A minibinder modelled against a staphylococcal GNAT family acetyltransferase

The target was a GNAT family acetyltransferase from Staphylococcus, or possibly one domain of it. The site under study combined a partly helical stretch near the N terminus, bearing aromatic and charged side chains, with residues from the C-terminal part of the chain.

Target sequence: MYYEQNKVPTEKELKELYHSVGWFNYLTDEFTLTTLLNQSSFFITVKDNEQLIGLVRVITDDISIVYIQDLIVLPAYQRHGIGSELLNQVLNSFQHIRQIVLLTDNEQTKRKFYEKSGLFEVSQNNCLGFMKLNTI

Starting binder, 65 residues: DDDDDENSPLGQIRRLLGRNDVEEALELLLEADPDSEEFKEAFAAVKQIIRDAGLSRTYEYFFRR

This is the structural model for those sequences.
Amino acid sequence: MYYEQNKVPTEKELKELYHSVGWFNYLTDEFTLTTLLNQSSFFITVKDNEQLIGLVRVITDDISIVYIQDLIVLPAYQRHGIGSELLNQVLNSFQHIRQIVLLTDNEQTKRKFYEKSGLFEVSQNNCLGFMKLNTI
Amino acid sequence: DDDDDENSPLGQIRRLLGRNDVEEALELLLEADPDSEEFKEAFAAVKQIIRDAGLSRTYEYFFRR
């Protein structure tokens, strides 16, 4: 397997990856996924023999905060440690940043996955998260 | 336009969303080619039905991404 930082895959590769995990809000005529990655602060791709099999994408000022927006692994490649490796590469790359945050599904498997890497769910530490969902 | 046909992909998705079965509706979209017009029309319909039913404000659907 081959991990690479900040090298944009093709639009077709990205569409297949996002479609495979049901992230259909990203499959639109309003923007391309290649533009999305080009506008992101940092991302890591993983390929197996030329097939894009995973991605982690973050937004950061590289000073005070990192937001992990996308962490995706093709279903057939899940539960092989790829998601953990992508996450750990981000955590290692930004260990100089005080705050690393993300949002994920409210599922026990997601909770366990992130807790293994030292993250904690914020409501357990007297902290609130807020969100607004615009209809675009 | 046969989007009122209860057995069409669009009709099946509307039925599923009317019963709060977002998971199965999204699984039907996984079976479609994301570059096809059928996928685009079906997903647009899913978004509209979710919005009309007030489900776009539920954090559960959004976090599925």

In the starting model, binder residues Leu26, Leu29, Leu30, Phe39 and Phe43, from helices 2 and 3, gathered around target Phe24. Binder Asp35 and Lys40 formed salt bridges with target Lys15 and Asp29, respectively, while helix 4 and the tail reached target Trp23, Leu103 to Asp105, and Met131.

All structures and effects on binding described here were computed, and are best read as plausible estimates rather than measurements. Each variant was built on, and compared with, the best design up to that point, called the template. Replacements were always made in the binder.

1. When Leu30Phe/Arg64His was introduced into the template, predicted binding held about steady. Leu30, in helix 2, had rested against target Phe24. The larger Phe30 kept that contact, reached target Gly22 and donated or accepted a backbone hydrogen bond with target His19. At the end of helix 4, Arg64 had made a backbone hydrogen bond to target Trp23, whereas His64 only grazed Trp23, Asn25 and Tyr26. The binder shifted, bringing its Phe63 onto target Phe24 and taking its Arg51 off target Thr135. Gains and losses may have cancelled, and the template was retained.

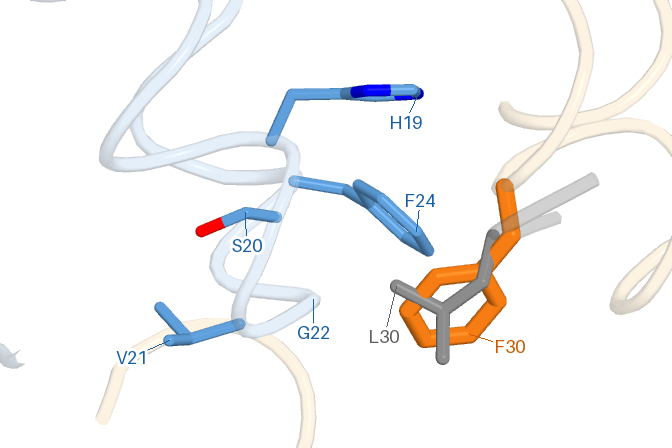
Leu30Phe near target His19, Gly22 and Phe24, with the old side chain in gray, the new one in orange and target residues in blue. Dashes in these pictures mark polar contacts in a single prediction; only those that persist from model to model count as bonds in the text.

2. The Asp35Pro/Phe62Lys variant was predicted to be a weaker binder than the template. Asp35, in the loop between helices 2 and 3, had paired with target Lys15, and Phe62, in helix 4, had only brushed target Leu133. The variant could not be placed reliably on the target, so its contacts were unknown. Proline cannot form a salt bridge and restricts the backbone, which offered one explanation, although the new charge at position 62 may also have mattered. Neither replacement was kept.

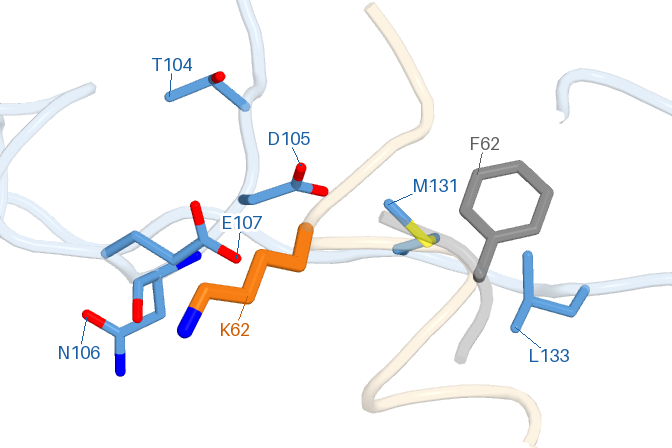
Phe62Lys, with the variant laid onto the template's pose, near target Asp105, Met131 and Leu133.

3. Phe39Leu/Tyr59Trp was classified as reducing predicted affinity. Phe39, in helix 3, had lain against target Phe24 and Leu27, and Tyr59, in helix 4, against target Met131. No dependable binding arrangement emerged for the variant. Leucine may have covered the hydrophobic patch less fully than an aromatic ring, or tryptophan may have been too bulky beside Met131; the two effects could not be separated. The template was unchanged.

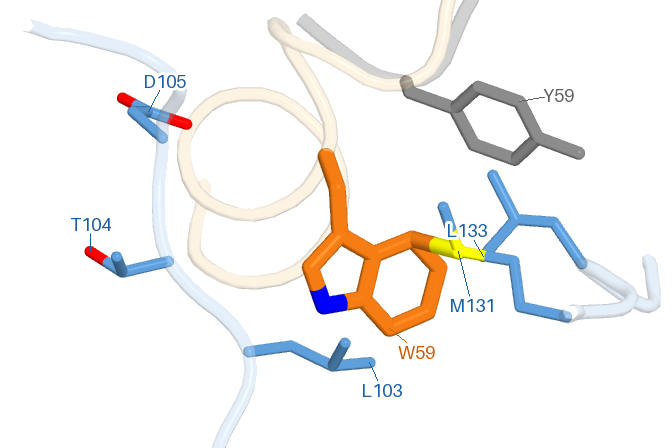
Tyr59Trp near target Leu103, Asp105, Met131 and Leu133.

4. Introducing Glu60Ala improved predicted binding. Neither glutamate nor alanine at this helix 4 position made a persistent contact with the target, so direct contacts did not explain the result. Elsewhere, the binder's terminal Arg65 gained backbone hydrogen bonding with target Asn25. Alanine favors helical structure and removes a negative charge, and either property might have helped the C-terminal segment to settle. This variant became the template.

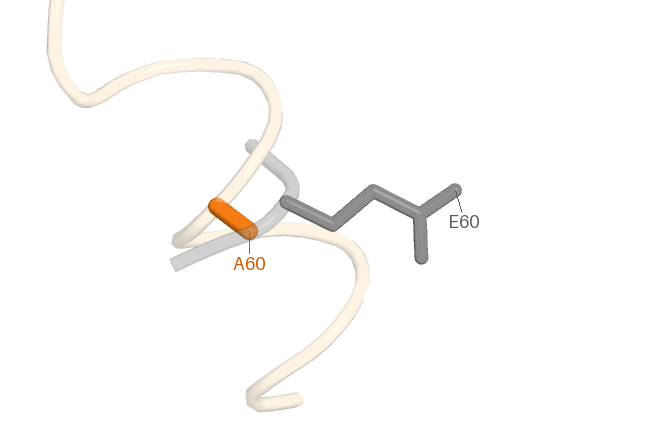
Glu60Ala, with no target residue close enough to be drawn.

5. The Ala32Ile/Arg64Leu variant was expected to bind more strongly than the template. Loop residue 32 made the same backbone hydrogen bond to target His19 as either alanine or isoleucine. In the template, Arg64 had hydrogen bonded to the backbone of target Leu103 and leaned on Leu103 and Thr104. Leu64 instead nestled against target Leu103 and Leu133, while binder Arg65 lost its backbone-to-backbone bond with target Asn25. A nonpolar side chain plausibly suited these leucines better than a charged one, although a contribution from Ile32 could not be excluded. Both replacements were carried forward.

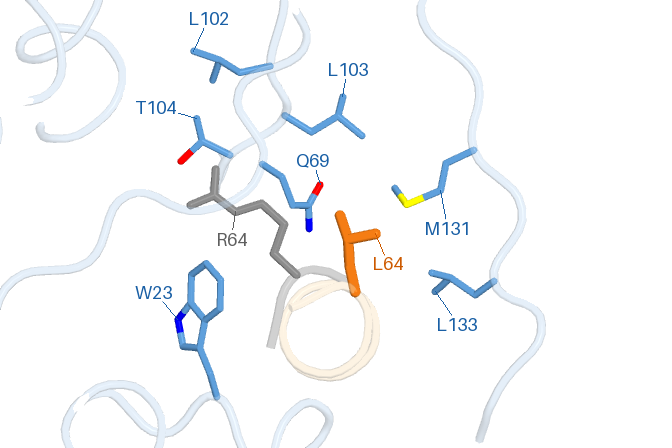
Arg64Leu among target Trp23, Leu103, Thr104, Met131 and Leu133.

6. For Phe39Pro/Lys40Glu, the prediction was a large reduction in affinity. Phe39 had contacted target His19, Phe24 and Leu27, and its neighbor Lys40 had formed the salt bridge with target Asp29. The position of the variant on the target was uncertain. Proline removed the aromatic ring and could have distorted helix 3, while glutamate would have set a negative charge opposite an aspartate. Either might account for the decline, and the pair was discarded.

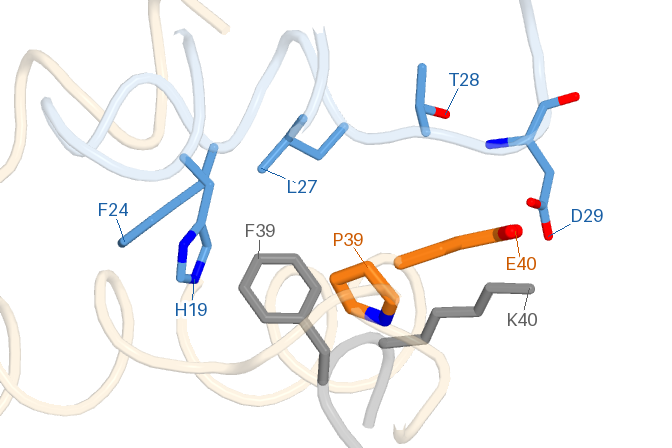
Phe39Pro/Lys40Glu, laid onto the template's pose, near target His19, Phe24, Leu27 and Asp29.

7. With Leu29Tyr/Leu30Phe in the template, predicted binding declined sharply. Both helix 2 leucines had touched target Phe24 and made backbone hydrogen bonds to target His19. The modelling yielded no trustworthy placement for the variant. Because Phe30 had been accommodated in variant 1, albeit in a different background, suspicion fell on Tyr29 or on crowding by two adjacent rings. The leucines were retained.

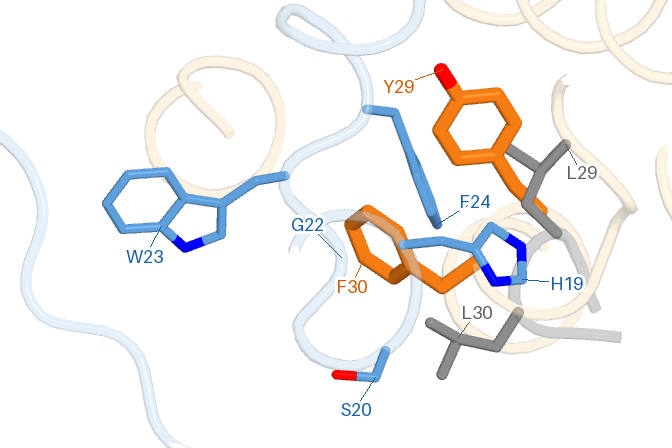
Leu29Tyr/Leu30Phe, laid onto the template's pose, near target His19, Gly22, Trp23 and Phe24.

8. The Tyr61Gln variant was about the same as the template in predicted binding. Tyr61, in helix 4, had rested on target Asp105, which glutamine only skimmed, and binder Phe63 gained a contact with target Thr135. The tyrosine ring therefore appeared dispensable, either because it contributed little or because the new contact compensated. The template stayed as it was.

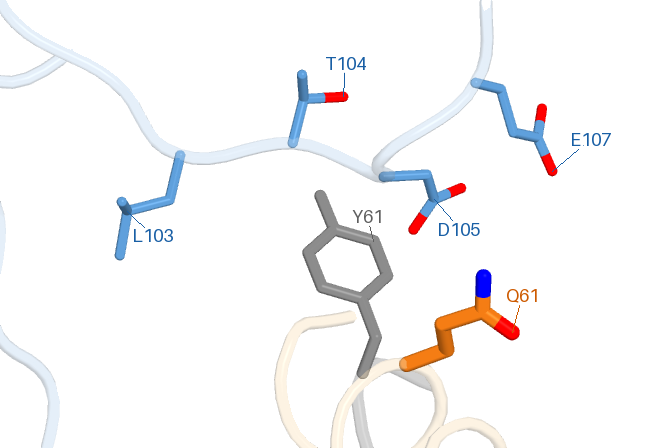
Tyr61Gln near target Leu103, Thr104, Asp105 and Glu107.

9. Tyr61Pro/Arg65His was classed as enhancing predicted affinity. Like glutamine before it, Pro61 kept only a faint contact with target Asp105. The terminal Arg65 had lain against target Trp23 and hydrogen bonded to target Thr104 and the backbone of Leu103. His65 stayed against Trp23 but hydrogen bonded to Asp105 instead, and binder Phe62 came to rest on target Asn25. A compact ring able to donate a hydrogen bond may have fitted well between the tryptophan and the aspartate, and proline may have redirected the end of the helix. Neither was tested alone, and both entered the template.

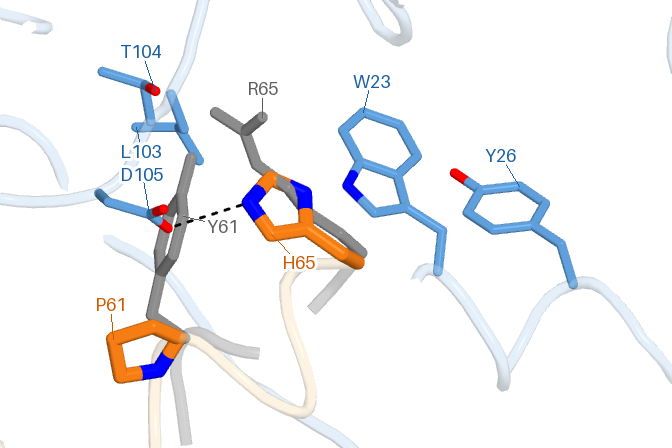
Tyr61Pro/Arg65His near target Trp23, Tyr26, Thr104 and Asp105.

10. When Leu30Glu/Phe63Met was introduced, predicted binding fell steeply. Glu30 still touched target Phe24, as leucine had, and made a backbone hydrogen bond to target His19. Phe63, in helix 4, had spanned target Leu133 and Thr135, whereas Met63 reached only Leu133. Binder His65 gained a backbone-to-backbone bond with target Asn25, but binder Leu55, Phe62 and Leu64 lost contacts with target Leu133, Asn25 and Thr104, respectively. Placing a carboxylate against an aromatic ring and loosening helix 4 were both plausible costs. The variant was set aside.

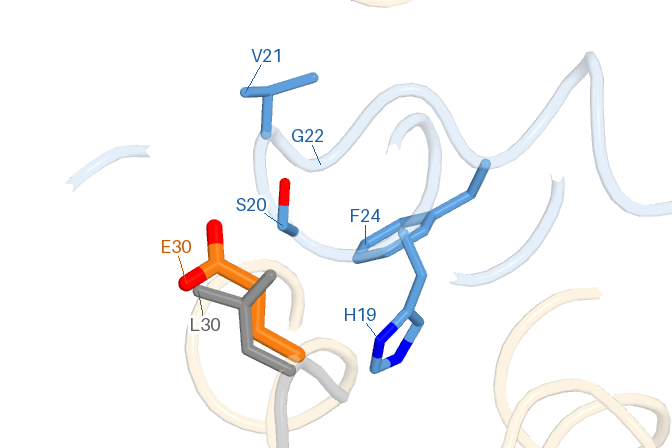
Leu30Glu near target His19, Gly22 and Phe24.

11. The Ile32Val/Phe62Val variant was predicted to be a stronger binder than the template. Val32 preserved the backbone hydrogen bond to target His19. Val62 preserved the backbone hydrogen bond to target Asn25 but gave up the ring's contact with that residue. Binder Pro34 gained a contact with target Leu27, Pro61 closed on target Asp105, and the backbone of Phe63 bonded to Asn25. Meanwhile, binder Leu55 left target Leu133, and Leu64 left target Leu103 and Thr104. Since both replaced positions bonded through the main chain, smaller side chains may have allowed a better overall fit. Both valines were adopted.

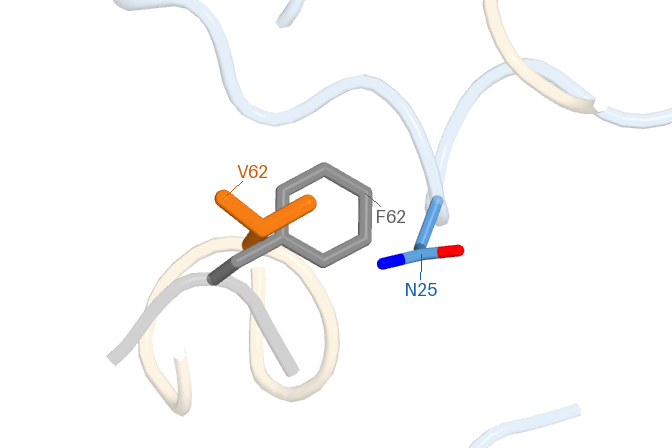
Phe62Val beside target Asn25.

12. Asn20Gly/Leu29Met was classified as roughly neutral for predicted affinity. Binder position 20, in a loop, had no lasting contact with the target before or after replacement. Met29 reproduced the contact of leucine with target Phe24 and its backbone hydrogen bond to target His19, suggesting that a flexible nonpolar side chain of similar size could serve there. Binder His65 lost its hydrogen bond to target Asp105 without an evident net penalty. The template was kept.

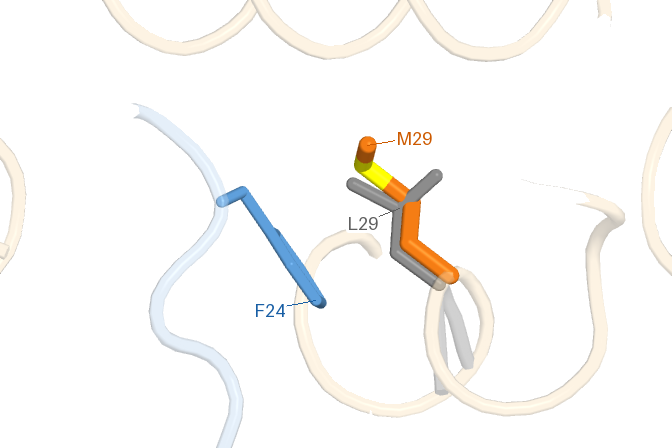
Leu29Met beside target Phe24.

13. On introduction of Val46Ile/Leu64Arg, predicted binding declined greatly. Position 46, in helix 3, made no consistent target contact as either residue. Leu64 had by then settled against target Met131 and Leu133. Arg64 left that patch, lying against target Trp23 and hydrogen bonding to the backbone of target Leu103. Binder Pro34 lost target Leu27, and binder Lys47 lost its hydrogen bonds to target Asn25 and the backbone of Ile136. Loss of the hydrophobic contact was a likely cause, though an internal effect of Ile46 remained possible. Neither replacement was retained.

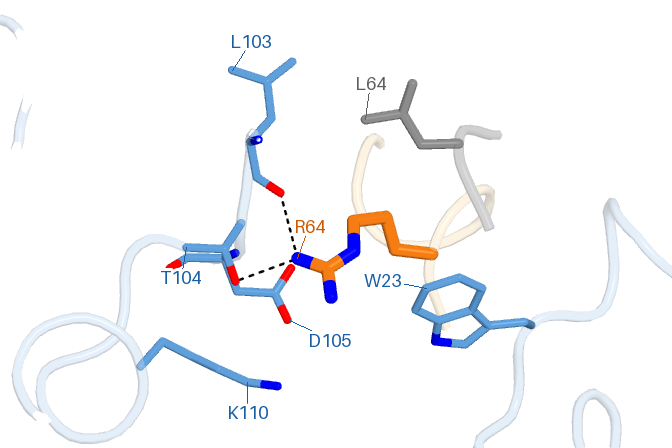
Leu64Arg, with the template laid onto the variant's pose, near target Trp23, Leu103, Thr104 and Asp105.

14. The Leu29Met/Leu64Arg variant was modelled as a far weaker binder than the template. Met29 again kept the contacts with target His19 and Phe24, and Arg64 again traded target Met131 and Leu133 for Trp23 and the Leu103 backbone. The binder moved on the target, and its Pro34 and Lys47 lost the same contacts as in variant 13. Met29 had been tolerated in variant 12, so arginine was the more probable cause. The template was unchanged.

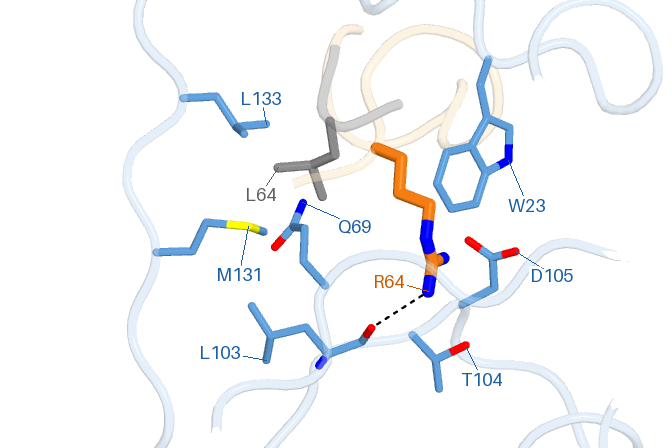
Leu64Arg among target Trp23, Leu103, Met131 and Leu133.

15. Phe63Leu/Leu64Arg fell into the class predicted to reduce affinity. Leu63 kept the backbone hydrogen bond to target Asn25 but lost the contact that phenylalanine had made with target Thr135. Here Arg64 remained against target Met131 and Leu133 and added a salt bridge with target Asp105. However, binder His65 lost its bond to Asp105, and binder Lys47 and Arg51 lost theirs to the backbones of target Ile136 and Thr135, respectively. Staying on the hydrophobic patch may have made this decline milder than in variants 13 and 14, but the salt bridge apparently did not offset the losses. The pair was not adopted.

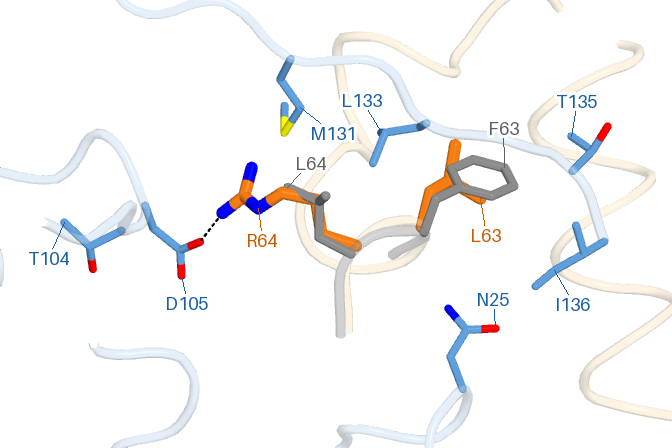
Phe63Leu/Leu64Arg near target Asn25, Asp105, Met131, Leu133 and Thr135.

16. When Lys40Glu/Arg51Gln was introduced into helix 3, predicted binding declined. Lys40 had lain against target Asp29 and formed a salt bridge with it, whereas Glu40 merely grazed target Thr28. Arg51 had rested on target Thr135 and hydrogen bonded to its backbone, but the shorter Gln51 scarcely reached it. Binder Lys47 also lost its bond to the backbone of target Ile136, and binder Phe63 its contact with Thr135. Charge reversal near Asp29 and a looser hold on the target's C terminus could each have contributed. The template was retained.

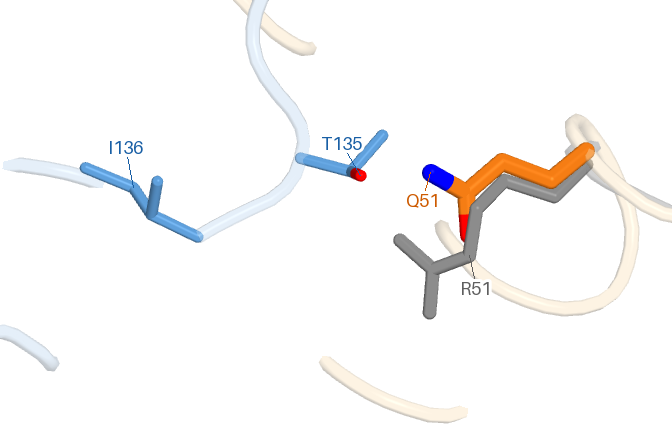
Arg51Gln near target Thr135 and Ile136.

The best design overall was variant 11, which differed from the start by Ala32Val/Glu60Ala/Tyr61Pro/Phe62Val/Arg64Leu/Arg65His. It was predicted to bind far better than the starting design, and its interface was modelled with confidence.

Final binder: DDDDDENSPLGQIRRLLGRNDVEEALELLLEVDPDSEEFKEAFAAVKQIIRDAGLSRTYAPVFLH

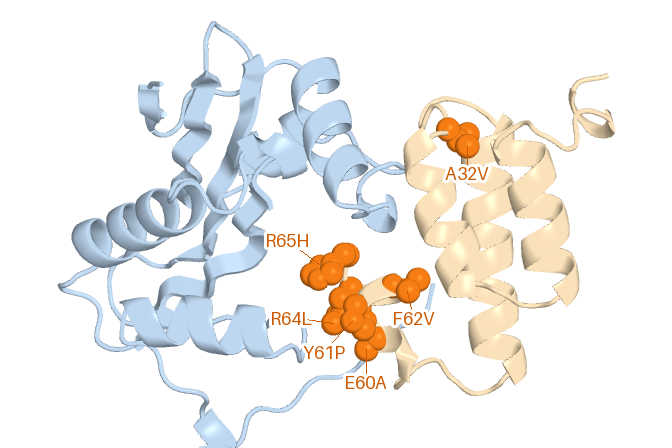
The whole final complex, with the target in pale blue, the binder in pale orange and side chains that differ from the start as orange spheres.

Taken together, the predictions favored a nonpolar cluster around target Phe24, made of leucines at binder positions 26, 29 and 30 and phenylalanines at 39 and 43. Met29 and Phe30 were each tolerated in a variant. Charged and polar contacts flanked this cluster: binder Asp35 with target Lys15, Lys40 with target Asp29, and the long basic Lys47 and Arg51 with the target's C-terminal backbone. Binder positions 32 and 62 bonded through the main chain to target His19 and Asn25, and valine sufficed at both.

At the binder's C terminus, where most of the retained replacements lay, the predictions favored alanine at 60, proline at 61, phenylalanine at 63 against target Thr135, leucine at 64 against target Met131 and Leu133, and histidine at 65 by target Trp23 and Asp105. They most consistently disfavored restoring arginine at 64. With less certainty, because these replacements were made in pairs, they also argued against glutamate at 30 or 40, adjacent aromatic rings at 29 and 30, loss of the ring at 39 or 63, and removal of the charge at 35 or 51.